# A nanobody against a lasso peptide biosynthesis B2 protein

The starting design was a 116-residue nanobody (VHH), modelled with all three CDRs against the lasso peptide biosynthesis B2 protein of a Bacteroidota bacterium. The structures and changes in binding described here all came from computation, not experiment.

Target sequence: MSSRNPVGRFFSLSAKEKKLFAEMALLVLWADVLTLFPLRYYKRCIEHVSSRKTENEEEFIRLVKKTLSRIRKYWFKEISCLAFSVATKKLLIRHGIPCILCIGLKKDNNRLSAHAWTYYKDIILTGYIPSESYTLIATL

Starting nanobody: EVQLQASGGGLVQAGGSLRLSCAASRSGLSNWVFGWYRQAPGKQRELVASIWDETPGLYPDSVKGRFAISRDNAENTVYLQMNSLKPEDTAVYYCNTIGFGGREFWGQGTQVTVSS

Co-folded model of the target and the binder:
Amino acid sequence: MSSRNPVGRFFSLSAKEKKLFAEMALLVLWADVLTLFPLRYYKRCIEHVSSRKTENEEEFIRLVKKTLSRIRKYWFKEISCLAFSVATKKLLIRHGIPCILCIGLKKDNNRLSAHAWTYYKDIILTGYIPSESYTLIATL
Amino acid sequence: EVQLQASGGGLVQAGGSLRLSCAASRSGLSNWVFGWYRQAPGKQRELVASIWDETPGLYPDSVKGRFAISRDNAENTVYLQMNSLKPEDTAVYYCNTIGFGGREFWGQGTQVTVSS
């Protein structure tokens, strides 16, 4: 059951939390549109890690995880796993943090589906369910 | 609905080459994963090549360096170039496409037979 007062919950967030939520929200909108197009049109936008430095990466990653959860809970529509993972990768590289976007195949009850996830070092940020079996197809 | 038509199979001597084609009935599938699979008699179907947009995936060791997948988005066609063919490559080859969200479509198989 989603919160009854999402506007009030947003305004109770710290300034840092609000700023990151707003940045991620814009990136989700951007990715939702761009991932309708072939990868070659937006690949360069997600390849290069910014020279920006983040002083405490572990704390930042914790904040990112909370922000991703908030976006997923309160977003006005379903976000495709590809768009969400592309947006997450873009968020991290904008903050100078390298990460990897994966494309794989998932098998569920003899059905295959394409799936996307993004991870930072050994931490999966989006899209991956550990109890499921995936075949890796591509990384960026 | 997506229909896939695989073609290009046939009989070839060991060391020869074949090029398989998989034509998709519609455009706009650039974010879908296309794959080539093969199934020999009495064996399980195995993935031999995959491609997302224009980026090929990893090849299994049994075909690496000999098979190459490519894609022509203008013609909605995916190709499998098979070189240095061996008798153990004899199988029915299938193409498929798999989208995000659990949709998958398969083409009919095309027989590849490699004589010694």

Numbering runs sequentially along each chain, not by an antibody scheme. CDR1 lay near target T35 to P38, CDR2 reached from target L39 and R40 across to I137 and L140, and CDR3 followed the target strand from L112 to A116. Every edit was made in the nanobody and judged against the parent sequence, the best design up to that step.

## CDR1 and CDR2 across helix and sheet

The first step combined S30G and W52S, which were predicted to weaken binding greatly. In the parent sequence, S30 had touched target P38, while W52 spanned target L39, L82, I103 and L140. The variant had no reliable pose. Removing a large ring from that hydrophobic patch was the likelier cause, though the pairing left this unproven.

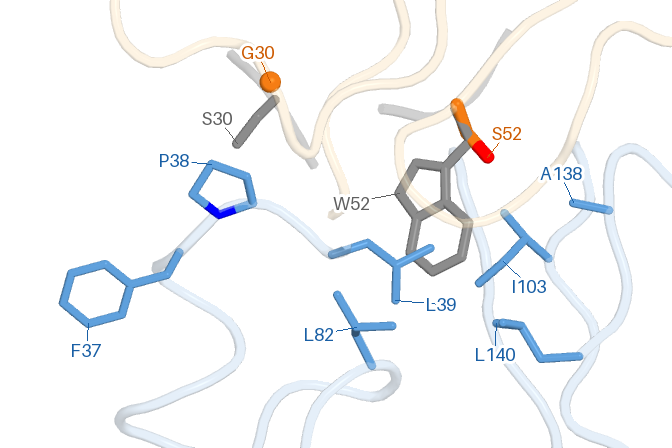
W52S and S30G overlaid on the parent pose near target P38, L39, L82, I103 and L140, with old side chains gray, new ones orange and target residues blue. The close-ups each come from a single predicted structure, whose polar contacts are dashed; only those that persist from model to model count as bonds in the text.

S50L, in CDR2, brought a large predicted gain. Serine had touched only target I137, whereas leucine reached L105 too, probably covering this nonpolar stretch of sheet better. Nearby, nanobody T55 met target A138 and S30 hydrogen-bonded to the target L36 backbone. The gain came despite D53 losing its salt bridge and hydrogen bond to target R40, and N31 its bond to target F37. S50L entered the parent sequence.

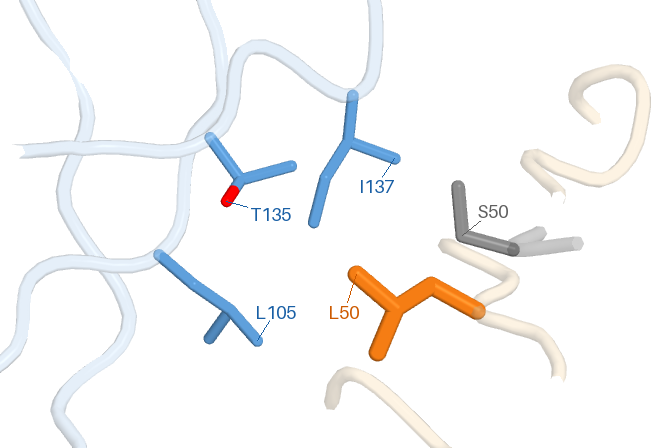
S50L beside target L105, T135 and I137.

## CDR3 and the neighboring hydrophobic surface

With D53E and F100S together, predicted affinity fell sharply. D53 had rested on target P38 and L39, bonding to the L39 backbone, and F100 had occupied a pocket formed by target C81, L82, I103, A114, H115 and A116. No dependable pose emerged. A small, polar serine would fill that pocket poorly, but D53E may also have contributed.

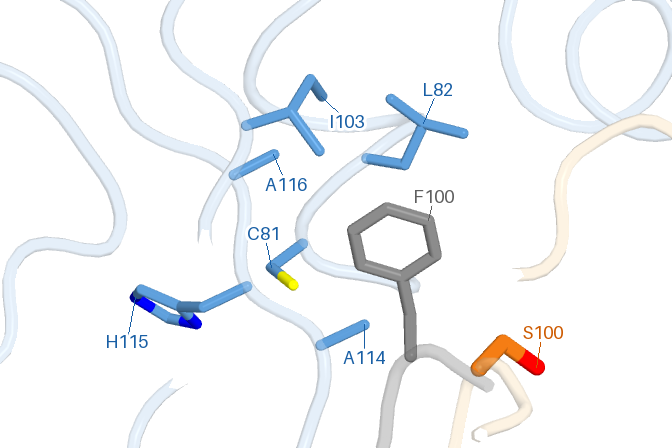
F100S overlaid on the parent pose among target C81, L82, I103, A114, H115 and A116.

L50T with F100K came out far behind in the prediction, again without a trustworthy pose. Threonine offered less reach toward target L105 and I137, and lysine would bring a charge into the largely nonpolar pocket. Either or both could have been responsible.

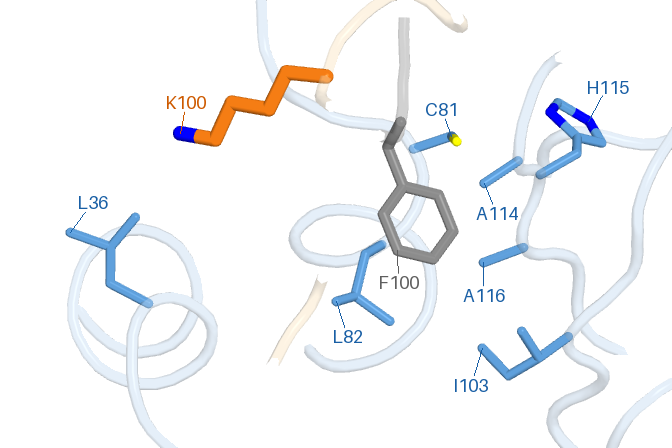
F100K overlaid on the parent pose near target C81, L82, I103 and H115.

G102F was predicted to destabilize the complex severely. The glycine backbone had hydrogen-bonded to target R111, and the variant could not be placed with confidence. CDR3 may have needed glycine's flexibility here, or lacked room for a ring.

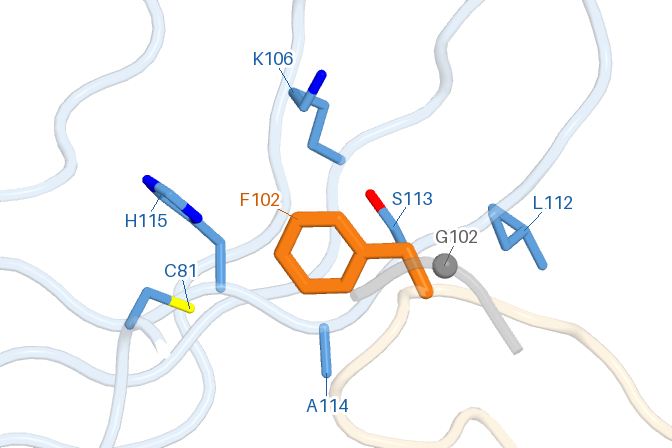
G102F overlaid on the parent pose near target K106, L112, S113 and H115.

N96W left predicted affinity about level, so N96 stayed. Asparagine had only grazed target L112, while tryptophan lay against both L112 and L105. However, nanobody I98 lost touch with target L105 and A114, suggesting that the ring traded one set of contacts for another.

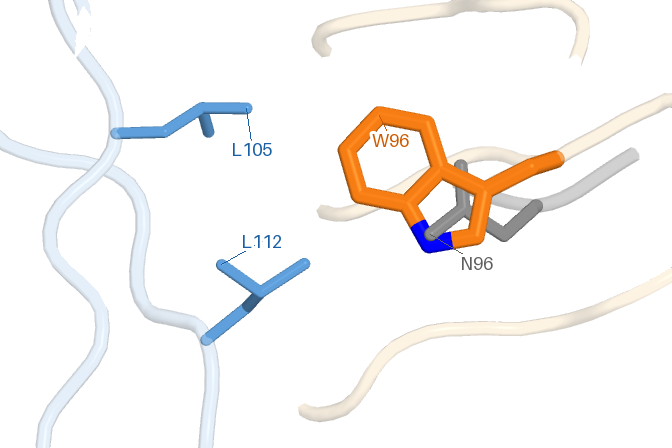
N96W beside target L105 and L112.

Back in CDR1, V33A produced a large predicted loss. Valine had nestled against target L105 and I137, but alanine scarcely reached I137. Nanobody W52 picked up I137, while T55 lost target A138. Trimming the valine probably left a gap in the hydrophobic center of the interface.

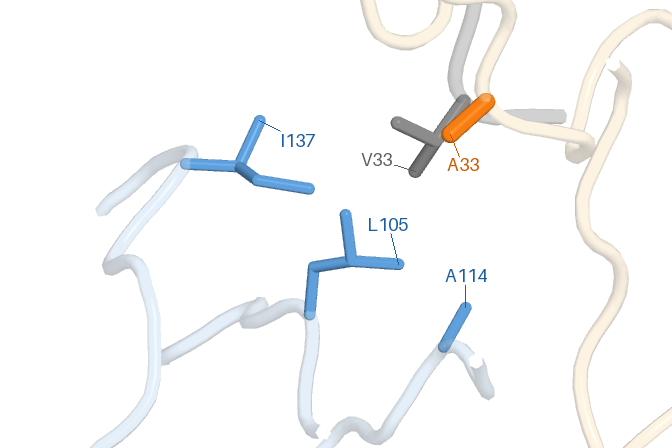
V33A facing target L105, A114 and I137.

I98P was predicted to weaken binding. Proline kept isoleucine's contacts with target L105, L112 and S113 but not A114, and nanobody F100 and T55 lost target A116 and A138, respectively. New contacts from nanobody V33, Y37 and W52 evidently did not compensate. Proline's constrained backbone may have suited this strand-hugging segment poorly.

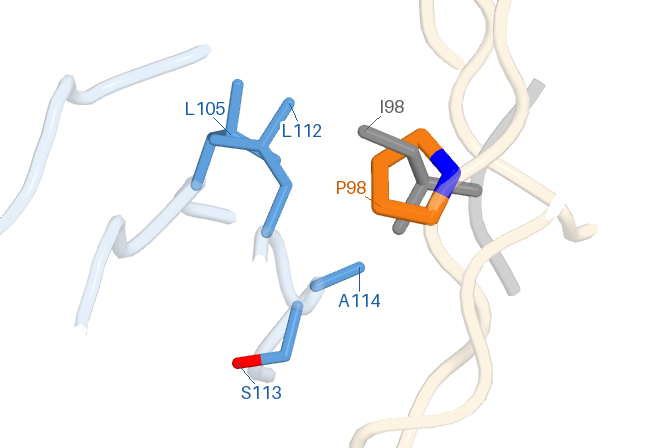
I98P along target L105, L112, S113 and A114.

## The rim around target P38 and R40

S30Q made no real difference in the prediction and was not kept. Glutamine still touched target P38 but lacked serine's hydrogen bond to the target L36 backbone, so that bond probably counted for little.

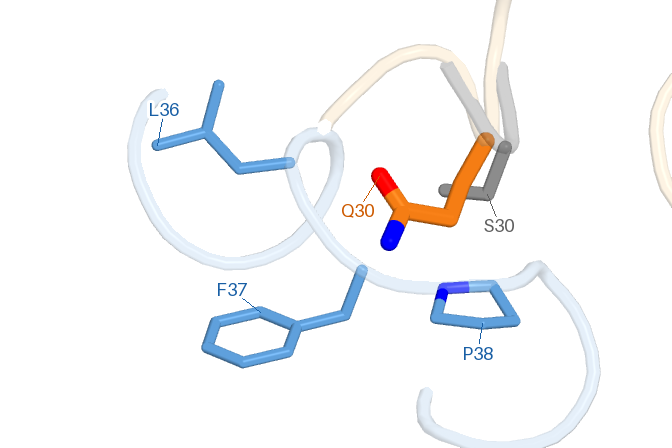
S30Q next to target L36, F37 and P38.

Predicted affinity fell with D53W. Tryptophan lay on target P38 and L39, as aspartate had, but the hydrogen bond to the L39 backbone disappeared. The extra bulk apparently gave nothing in return for that polar link.

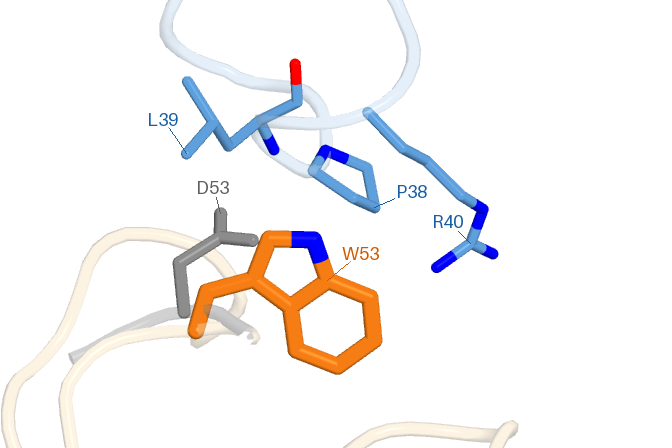
D53W next to target P38, L39 and R40.

E54W came out behind in the prediction. It exchanged a salt bridge with target R40 for packing against target R40, K43, A138 and L140. Nanobody N31 gained backbone partners and W52 reached target A138, but L50 lost target I137, W52 lost target L82, and S30 lost its hydrogen bond. The missing charge pair and disturbed central packing plausibly outweighed the additions.

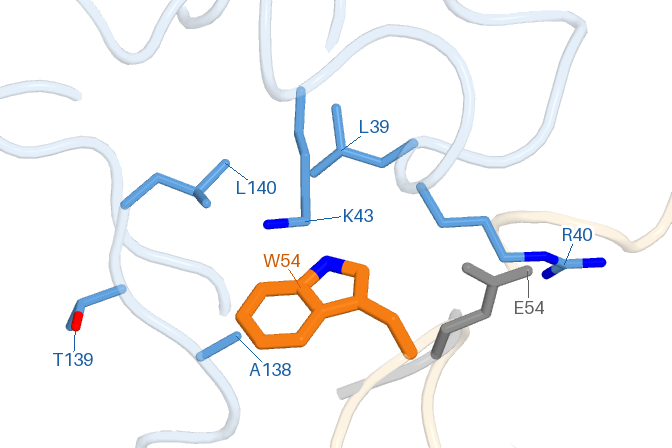
E54W near target R40, K43, A138 and L140.

## The CDR3 flank and the CDR2 edge

R103G was predicted to strengthen binding and joined the parent sequence. Neither arginine nor glycine contacted the target consistently, and the only other difference was the loss of the bond from nanobody S30 to target L36. The contacts did not explain this result. Greater loop freedom, or less positive charge facing a basic target, were possibilities.

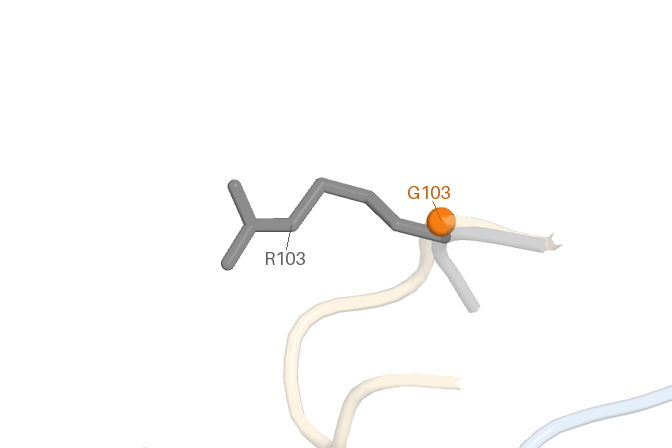
R103G, with no target residue close enough to draw.

D53N was roughly neutral in the prediction, so D53 remained. Asparagine no longer touched target P38 but preserved the packing and backbone bond at L39, while nanobody N31 gained hydrogen bonds to target F37 and Y42. Alongside D53W, this suggested that a compact hydrogen-bonding side chain mattered more here than charge.

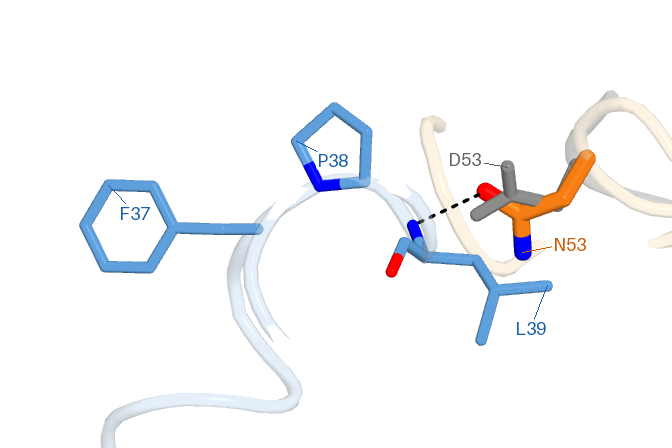
D53N next to target F37, P38 and L39.

E104T gave a predicted loss. Threonine retained the hydrogen bond to the target L112 backbone but not glutamate's packing against that residue. Although nanobody Y37 reached target L112 and W52 reached target A138, the longer side chain seemed the better fit.

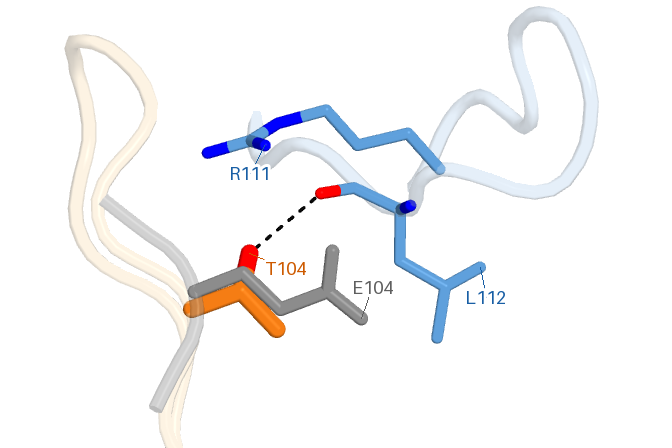
E104T beside target R111 and L112.

## CDR3 along the target strand

With I98V and F100M together, predicted affinity rose, and both edits were kept. Valine maintained the contacts with target L105, L112, S113 and A114. Methionine occupied phenylalanine's pocket, though without reaching target A116, and nanobody G101 added a backbone-to-backbone hydrogen bond with target A114. Slimmer, still hydrophobic side chains may have let the loop settle against the strand, but neither edit could be credited alone.

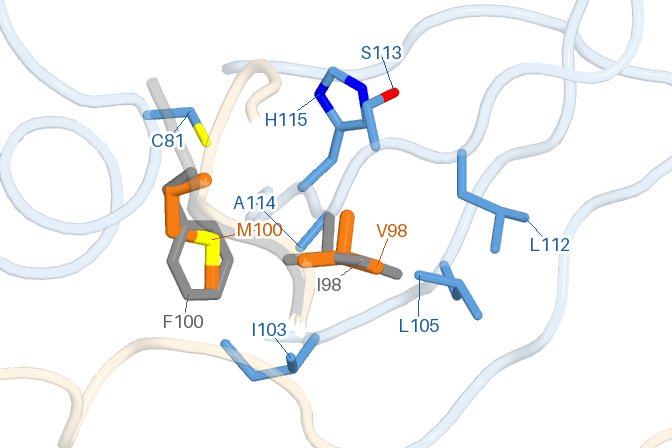
I98V and F100M against target C81, I103, L105, L112, S113, A114 and H115.

## The resulting complex

The best design carried S50L, I98V, F100M and R103G. It came out far ahead of the start in the prediction, with a confidently modelled interface.

Final nanobody: EVQLQASGGGLVQAGGSLRLSCAASRSGLSNWVFGWYRQAPGKQRELVALIWDETPGLYPDSVKGRFAISRDNAENTVYLQMNSLKPEDTAVYYCNTVGMGGGEFWGQGTQVTVSS

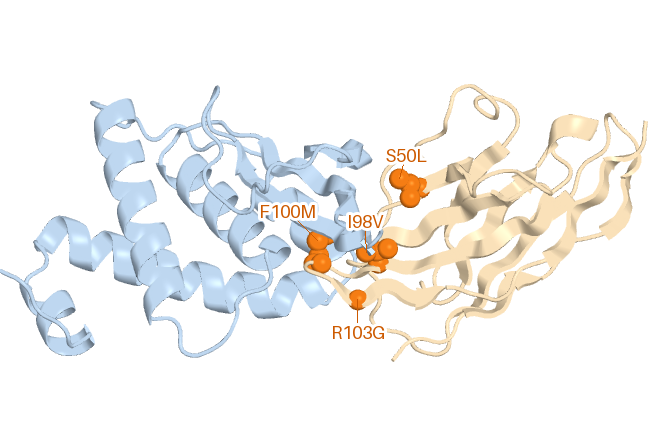
The whole final complex, with the target pale blue, the nanobody pale orange and side chains that differ from the start as orange spheres.

## What this target wants from a binder

The predictions favored close hydrophobic coverage of target L105 and I137, supplied by nanobody V33 and L50. They also favored designs with tryptophan at nanobody position 52, spanning target L39 to L140, and phenylalanine or methionine at 100, in the pocket beside target C81 and L82, though neither position was edited alone. A branched aliphatic residue at 98 suited the target strand, as did glycine at 102 and 103, with the G99 and G101 backbones bonding to target A114.

At the rim, the preferred nanobody residues were aspartate or asparagine at 53, glutamate at 54 opposite target R40, and glutamate at 104 along target L112. Positions 30 and 96 tolerated larger side chains without predicted benefit. The predictions argued against shrinking V33, putting proline at 98, adding bulky rings at 53, 54 or 102 and, less certainly, placing polar or charged residues at the hydrophobic anchors.